Swapping residues in a nanobody against a DUF433 domain protein

The target is a DUF433 domain-containing protein from Hymenobacter: MVITENCLWGQPRLENRRLAVGDIVSQIDINSTIYEALQDYEITLQQARQALHYCRTLQCVKDKPIKFCHNCTLRVQQEGEADGDEQDNWKRADRLFREYFP
The starting nanobody, the first working design, is numbered sequentially along its chain: QVQLQESGGGLVQAGGSLRLSCAASGRISSIERIGWFRKAPGKEREFVAAILWKTGSIYYADSVKGRFAFSRDNAKNTVYLQMNSLKPEDTAVYYCVAEVREYYYGYGYEYDDYWGQGTQVTVSS

Here is the predicted structure of the unmutated complex.
């Protein structure tokens, strides 16, 4: 298993690192290419692919309030928080996955 | 480094109230969220409530929602947990925990957790 939620806050992260799936998705999104994110975070293409897939398919456990993925409606569902035109991380991850792993 | 100091625990009768405090010091600007977890004998550690530091969004476990109220005082870097309508099953050691996002050379950003010492809450029948 490359991605785990077995941590205090239940935040999805790479196994054996404290690097969050949400941060990987964001890093890929803000760079010119995925390969810049691979260098900046010292992750493999397979790790990036699995992080994007994990997020895009909503594999995080949504029945628990402990899921704190930044910029994700799963985290803010019942509190009435409005972020305007901000995209959920799972939608960003789906767009990026389709771009780089067609 | 972040240091957390809890206070406010004690013994209270069922139906009563207590207010827990957690004062944060050190590299406070790196905090992503602060929250409360509790540990009762024979049970796994349980999430209670947390605040996302930048947005101010507050989240509760279902078991305490409507009875517990989380708040913060930005001037004192302190968060509070007001516990009302307490039940014997709320008996536990309550821990303040801060999630910190730090940059590690060669690894990028990673998350660390910093814990307080814990404060005992005991609710008698």
């Amino acid at each position: 298993m490359v991605i785990t939620e077995n941590c205090l806050w239940g935040q999805p992260r790479l196994e054996n690192r404290r690097l969050a799936v949400g941060d990987i998705v964001s890093q890929i999104d803000i760079n010119s290419t995925i390969y810049e994110a691979l260098q900046d975070y010292e992750i493999t293409l397979q790790q990036a692919r699995q992080a994007l897939h994990y997020c895009r398919t909503l594999q995080c456990v949504k029945d628990k309030p402990i899921k704190f993925c930044h910029n994700c409606t799963l985290r803010v569902q019942q509190e009435g928080e409005a972020d305007g035109d901000e995209q959920d991380n799972w939608k960003r991850a789906d767009r990026l996955f389709r771009e780089y792993f067609p | 480094q972040v240091q957390l100091q809890e206070s406010g625990g004690g013994l209270v009768q069922a139906g009563g109230s207590l207010r827990l405090s957690c004062a944060a010091s050190g590299r406070i600007s790196s905090i992503e969220r602060i929250g409360w977890f509790r540990k009762a004998p024979g049970k796994e550690r349980e999430f209670v409530a947390a605040i996302l530091w930048k947005t101010g969004s507050i989240y509760y476990a279902d078991s305490v929602k409507g009875r517990f109220a989380f708040s913060r005082d930005n001037a004192k870097n302190t968060v509070y947990l007001q516990m009302n309508s307490l039940k014997p099953e709320d008996t536990a050691v309550y821990y303040c925990v801060a999630e910190v996002r730090e940059y590690y050379y060669g690894y990028g950003y990673e998350y660390d957790d910093y814990w307080g010492q814990g404060t005992q809450v005991t609710v008698s029948s």
Every structure and every binding effect described here is computed, not measured; the effects are plausible, but they remain predictions.

Tighter or looser binding after Y59W and D113F, made together? Much looser, by prediction. Y59, in CDR2, packs on the target's F68 and E79, while D113, in CDR3, packs on L8 and hydrogen-bonds to W9. In the mutant, neither new side chain can be placed with any confidence. A likely factor is that phenylalanine, being nonpolar, cannot replace the aspartate's hydrogen bond, but the two swaps are not separated. The working design stays as it is.

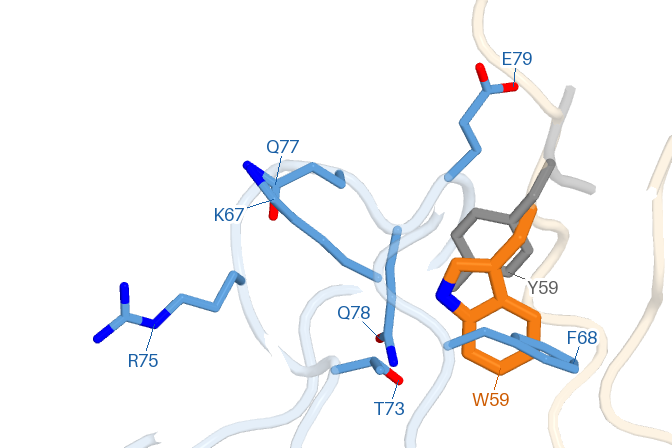
Close-up of Y59W, with the old side chain gray, the new one orange and target residues including K67, F68 and E79 blue. The close-ups each come from a single predicted structure, whose polar contacts are dashed; a bond that most other predictions lack is treated as absent in the text.

Would L52E and T55Y, both in CDR2, likely compromise the hold of the binder on the target? Unlikely; the hold is predicted to tighten. L52 only grazes the target's H70, and T55 has no lasting contact. After the swaps, E52 forms a salt bridge with R75 and Y55 packs on H70. The side chain of Y59 also gains a hydrogen bond to the backbone of K67. Opposite charge at 52 and an aromatic ring at 55 probably both suit this edge, though their shares are unknown. This mutant becomes the working design.

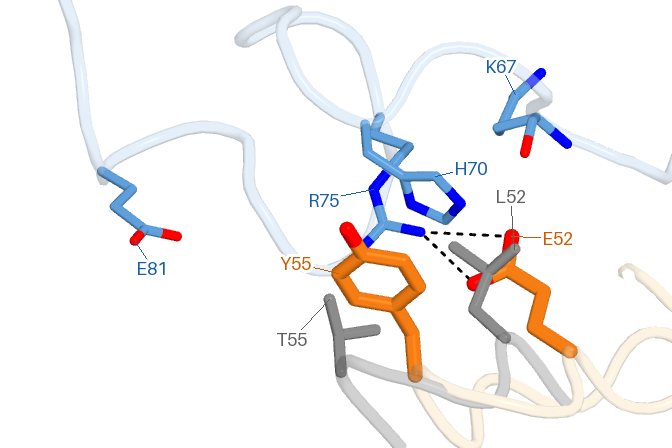
Close-up of L52E and T55Y, with the target's K67, H70, R75 and E81.

I wonder if you could help me understand the effect of Y55S plus E110Y on how well the binder recognises the target. Recognition is predicted to suffer badly. Y55 packs on H70, and E110, in CDR3, forms salt bridges with R17 and R18 while packing on R18. The model finds no dependable position for either replacement. Tyrosine has no negative charge to offer the two arginines, which may be part of the trouble, as may the loss of the ring at 55. The working design is unchanged.

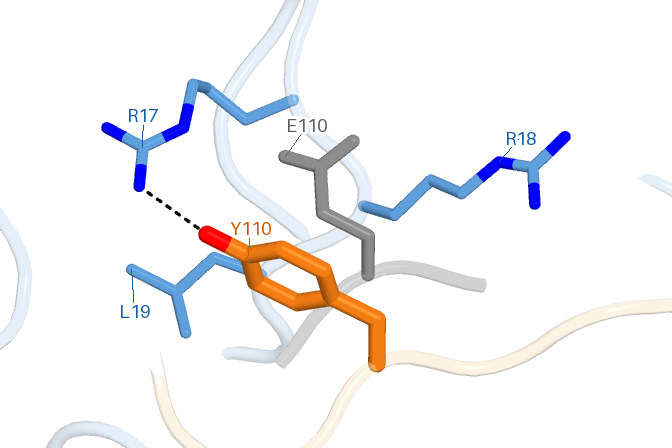
Close-up of E110Y, with the target's R17, R18 and L19.

Is this binder a worse binder after Y111W and D113Y than the working design is? Yes, it is predicted to bind far worse. Both positions are in CDR3. Y111 packs on the target's Q11, R13 and A20, hydrogen-bonds to D23, and makes backbone hydrogen bonds to R18; D113 packs on L8 and hydrogen-bonds to W9. Neither new residue settles reliably. Both are bulkier than what they replace, so crowding is a reasonable guess. The mutant is set aside.

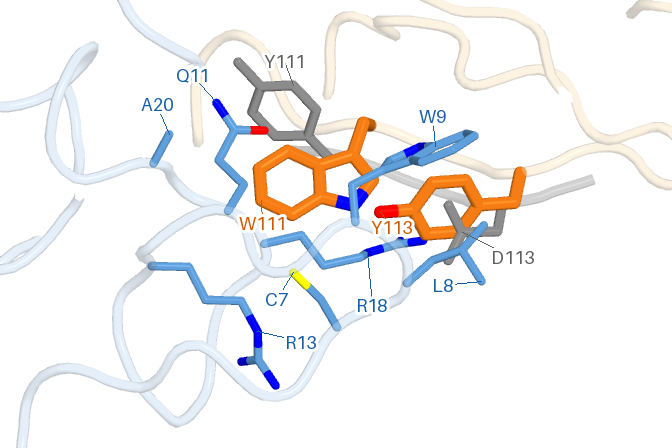
Close-up of Y111W and D113Y, with target residues including L8, W9, Q11 and R18.

Tighter or looser binding after R33W in CDR1 and S57Q in CDR2? Much looser, the model predicts. R33 packs on W9, I66 and F68; W33 keeps only F68. S57 just brushes R75, and Q57 has no lasting contact at all. F47 picks up packing on W9, but D113 loses its hydrogen bond to that same residue. The narrower contact at 33 fits the direction of the change, though these losses look modest beside so large a fall. The working design stands.

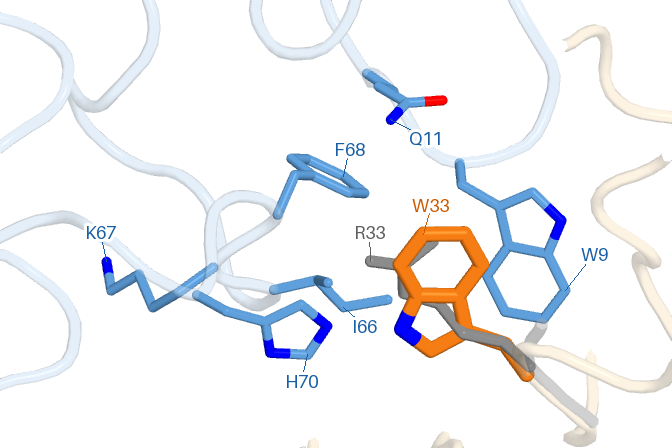
Close-up of R33W, with target residues including W9, I66, K67 and F68.

Would E52Y and D112T likely compromise the hold of the binder on the target? Yes, the predicted hold is weaker. E52, in CDR2, has its salt bridge with R75, and D112, in CDR3, has one with R18. Y52 finds no steady partner, and T112 scarcely reaches R18. F47 also loses its packing on P65 and I66, and Y59 its hydrogen bond to the backbone of K67, while E110 gains packing on L19. A neutral tyrosine cannot pair with R75 as glutamate does, which probably contributes. The mutant is not kept.

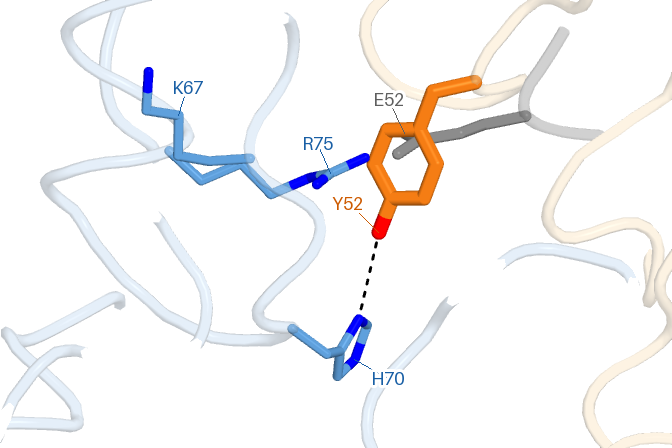
Close-up of E52Y, with the target's K67, H70 and R75.

I wonder if you could help me understand the effect of Y55M plus E110V on how well the binder recognises the target. Recognition is expected to suffer severely. The working design has Y55 packed on H70 and E110 bridging to R17 and R18. With methionine and valine there instead, the model gives no trustworthy placement for either. Valine carries no charge for the arginines and methionine no ring for H70; either lack, or both, could matter. The working design carries on unaltered.

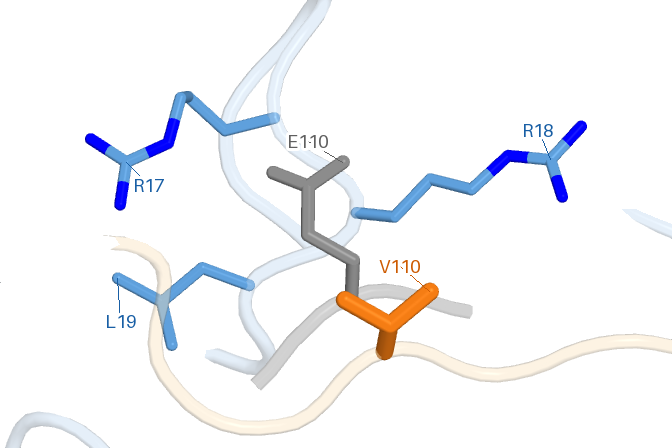
Close-up of E110V, made alongside Y55M, with the target's R17, R18 and L19.

Is this binder a worse binder after Y59H and Y111A than the working design is? Yes, it is predicted to bind worse. Y59 packs on P65, I66 and K67 and hydrogen-bonds to the backbone of K67; H59 packs on F68 instead. At 111, alanine keeps just a backbone-to-backbone hydrogen bond with R18, losing the packing on Q11, R13 and A20 and the bond to D23. Alanine is probably too small to fill tyrosine's place. Nearby, Y107 also loses contacts with R17, D40 and E42. The mutant goes no further.

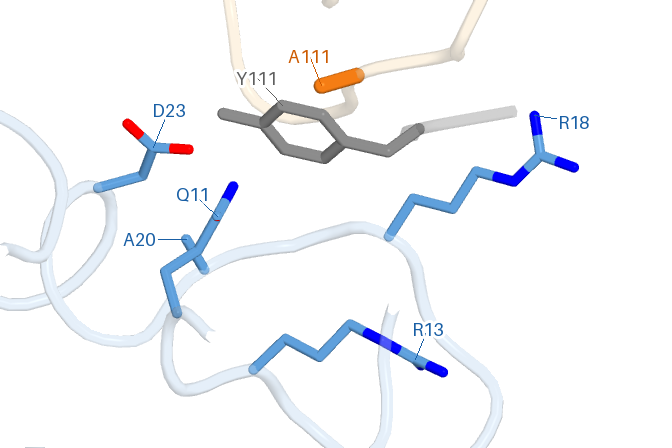
Close-up of Y111A, with the target's Q11, R13, R18, A20 and D23.

Tighter or looser binding after G106Y and E110V, both in CDR3? Looser, by prediction. G106 skims Q39, D40 and E42, and the much larger Y106 still only skims D40 and E42. V110 keeps some packing on R18 but has no salt bridge to R17 or R18. Y59 loses its hydrogen bond to the backbone of K67, and Y107 its packing on R17 and E42. The missing negative charge at 110 is the likeliest reason, though G106Y may share the blame. The working design remains.

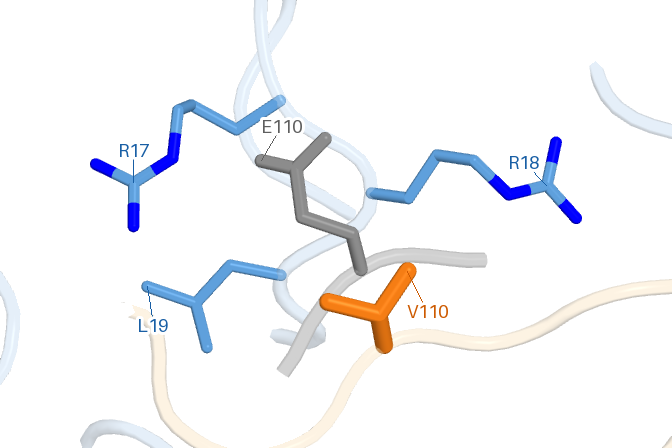
Close-up of E110V, made alongside G106Y, with the target's R17, R18 and L19.

Would E32D in CDR1 and Y111H in CDR3 likely compromise the hold of the binder on the target? Yes, it is predicted to weaken. E32 only grazes H70, and D32 loses even that. H111 keeps hydrogen bonds to R18 and D23 but drops its packing on Q11, R13 and A20. E52 gains a hydrogen bond to H70, while Y107 trades its bonds to R17 and D40 for packing on D40. Histidine's smaller ring may cover less of the surface than tyrosine's. The mutant is dropped.

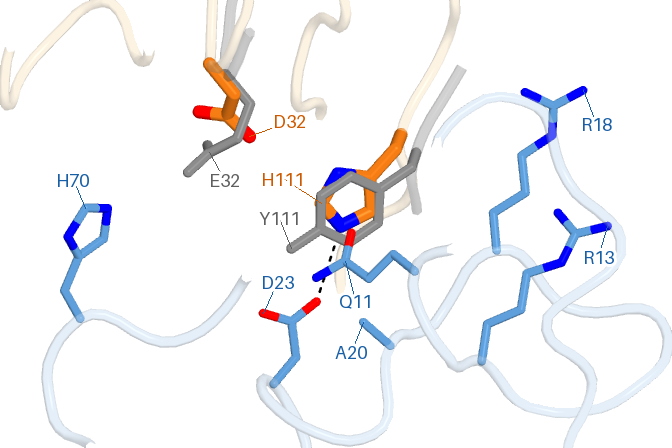
Close-up of Y111H and E32D, with target residues including Q11, R18, D23 and H70.

I wonder if you could help me understand the effect of Y59S plus E99L on how well the binder recognises the target. Recognition is predicted to be essentially the same. S59 swaps the contacts with I66 and K67 for packing on P65 and a hydrogen bond to its backbone. E99, in CDR3, packs on W9 and bridges to R13; L99 gives up the bridge and packs on W9 and F68. R33 gains a hydrogen bond to the backbone of K67, and Y111 loses packing on R13. Gains and losses perhaps cancel. The working design is retained.

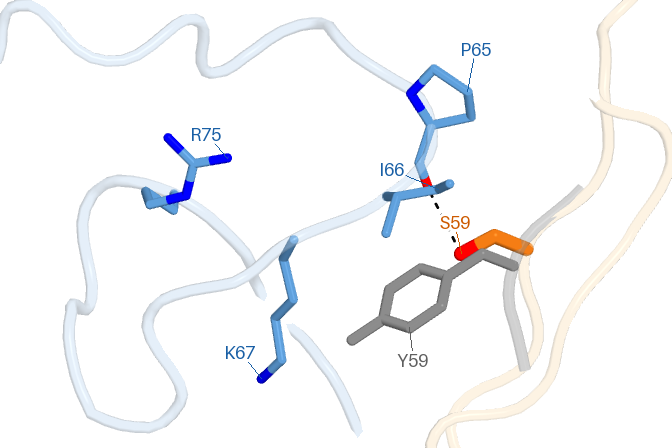
Close-up of Y59S, with the target's P65, I66, K67 and R75.

Is this binder a worse binder after E99I and Y107R than the working design is? No, it is predicted to bind better. I99 gives up the salt bridge with R13 but packs on both L8 and W9. R107 keeps the backbone hydrogen bonds to R17 and D40 and adds a salt bridge with E42, despite lying close to the like-charged R17. E52 exchanges its bridge to R75 for a hydrogen bond to H70. A nonpolar side chain against L8 and W9, and a positive one beside E42, both look suitable, but their effects are not separated. This mutant is now the working design.

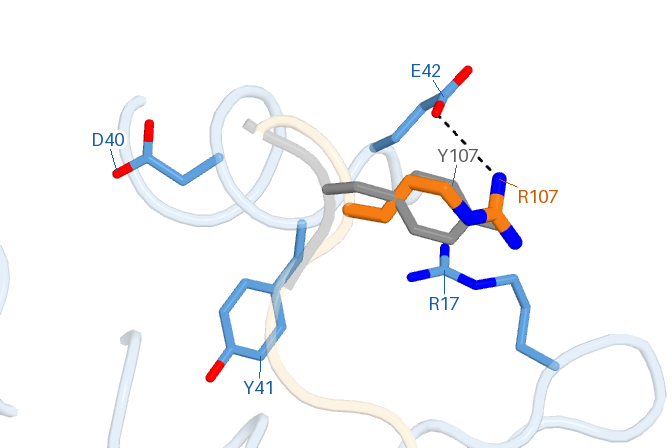
Close-up of Y107R, with the target's R17, D40, Y41 and E42.

Tighter or looser binding after Y55T in CDR2 and V97I in CDR3? Much looser, the model predicts. Y55 packs on H70, whereas T55 makes no lasting contact. V97 packs on W9, and I97 does the same. The missing aromatic ring at 55 is the visible loss, yet the contacts alone do not account for so steep a fall. The working design is left alone.

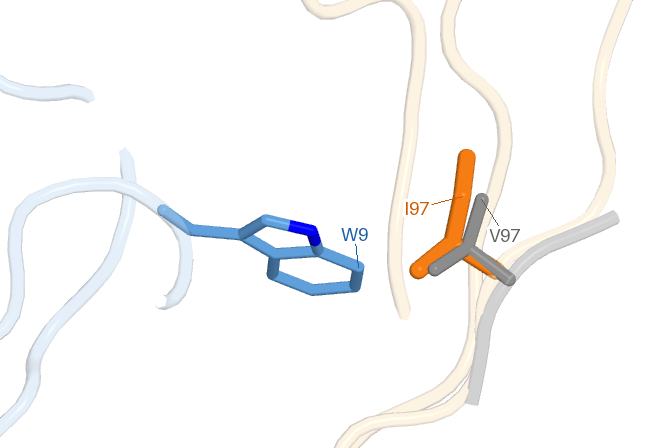
Close-up of V97I, with the target's W9.

Would Y109P and D112R, both in CDR3, likely compromise the hold of the binder on the target? Unlikely; the hold is predicted to tighten. Y109 only skims its neighbours, while P109 packs on L19, D23 and Y41. At 112, a salt bridge with R18 gives way to an arginine sitting near that same arginine, which should be unfavorable. The compact, nonpolar proline therefore seems the likelier source of the gain, though this pair cannot prove it. The mutant is carried forward as the working design.

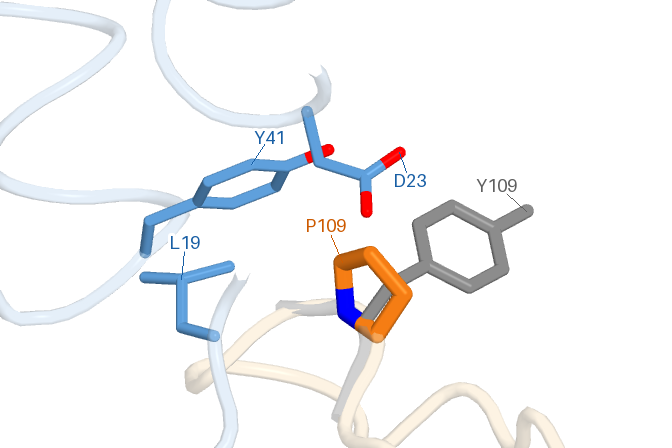
Close-up of Y109P, with the target's L19, D23 and Y41.

I wonder if you could help me understand the effect of P109K plus R112Q on how well the binder recognises the target. Recognition is predicted to suffer. K109 merely touches R18 and L19, losing proline's packing on L19, D23 and Y41. Q112 removes the like charge near R18 but makes little contact of its own. E110 gains packing on R17 and L19 and a hydrogen bond to the backbone of R18, while Y111 loses Q11. A positive lysine near R18 is probably a poor trade for proline. The working design holds its place.

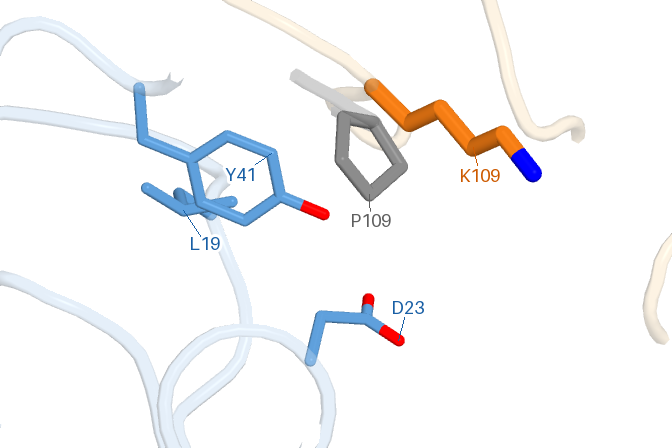
Close-up of P109K, with the target's L19, D23 and Y41.

Is this binder a worse binder after R107N and Y111T than the working design is? Yes, it is predicted to bind far worse. R107 bridges to E42, and Y111 packs on L8, Q11, A20 and D23, with hydrogen bonds to R18 and D23. Neither replacement is placed reliably. Asparagine has no charge for E42, and threonine is much smaller than tyrosine; either could contribute. The mutant is not adopted.

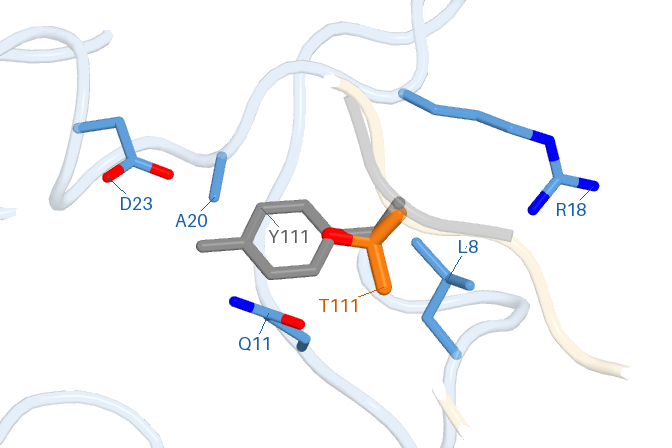
Close-up of Y111T, laid onto the earlier design's pose, with the target's L8, Q11, R18, A20 and D23.

The best design overall is therefore the one combining L52E, T55Y, E99I, Y107R, Y109P and D112R, predicted to bind far better than the start: QVQLQESGGGLVQAGGSLRLSCAASGRISSIERIGWFRKAPGKEREFVAAIEWKYGSIYYADSVKGRFAFSRDNAKNTVYLQMNSLKPEDTAVYYCVAIVREYYYGRGPEYRDYWGQGTQVTVSS

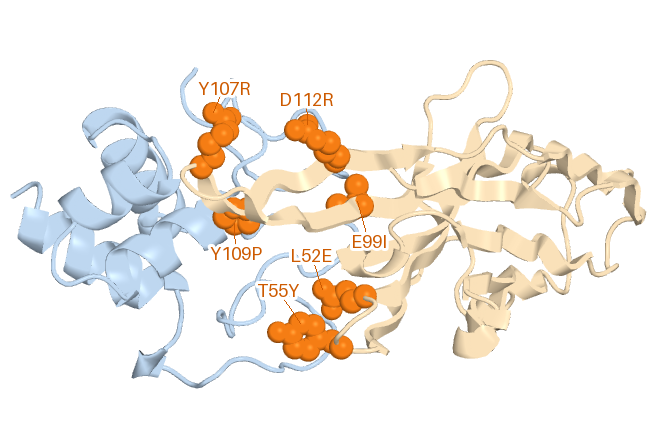
The whole final complex, target pale blue and binder pale orange, with the side chains that differ from the start as orange spheres.

What does this target want from a binder? The predictions favor nonpolar side chains against L8 and W9, with V97 and I99 supplying them in CDR3. They favor keeping Y111, since tryptophan, alanine, histidine and threonine there all came with weaker predicted binding. E110 should stay negative to face R17 and R18; tyrosine and valine both accompanied losses. D113 is best left alone, as both aromatic replacements came with large falls.

In CDR2, an aromatic ring at 55 suits H70, and serine, methionine and threonine all came with steep drops. Glutamate at 52 can reach R75 or H70, and tyrosine looks like a poor substitute. R33 also seems worth keeping. Across the interface, a positive residue at 107 answers E42, and a compact nonpolar one at 109 fits beside L19 and Y41.

Some lessons stay open. Position 59 accepted serine alongside E99L with little change, but tryptophan and histidine came with losses. At 112, arginine arrived with a gain despite its like charge near R18, so its own value is unclear. Every mutant here carried two swaps, so each of these preferences is best tested alone before it is trusted.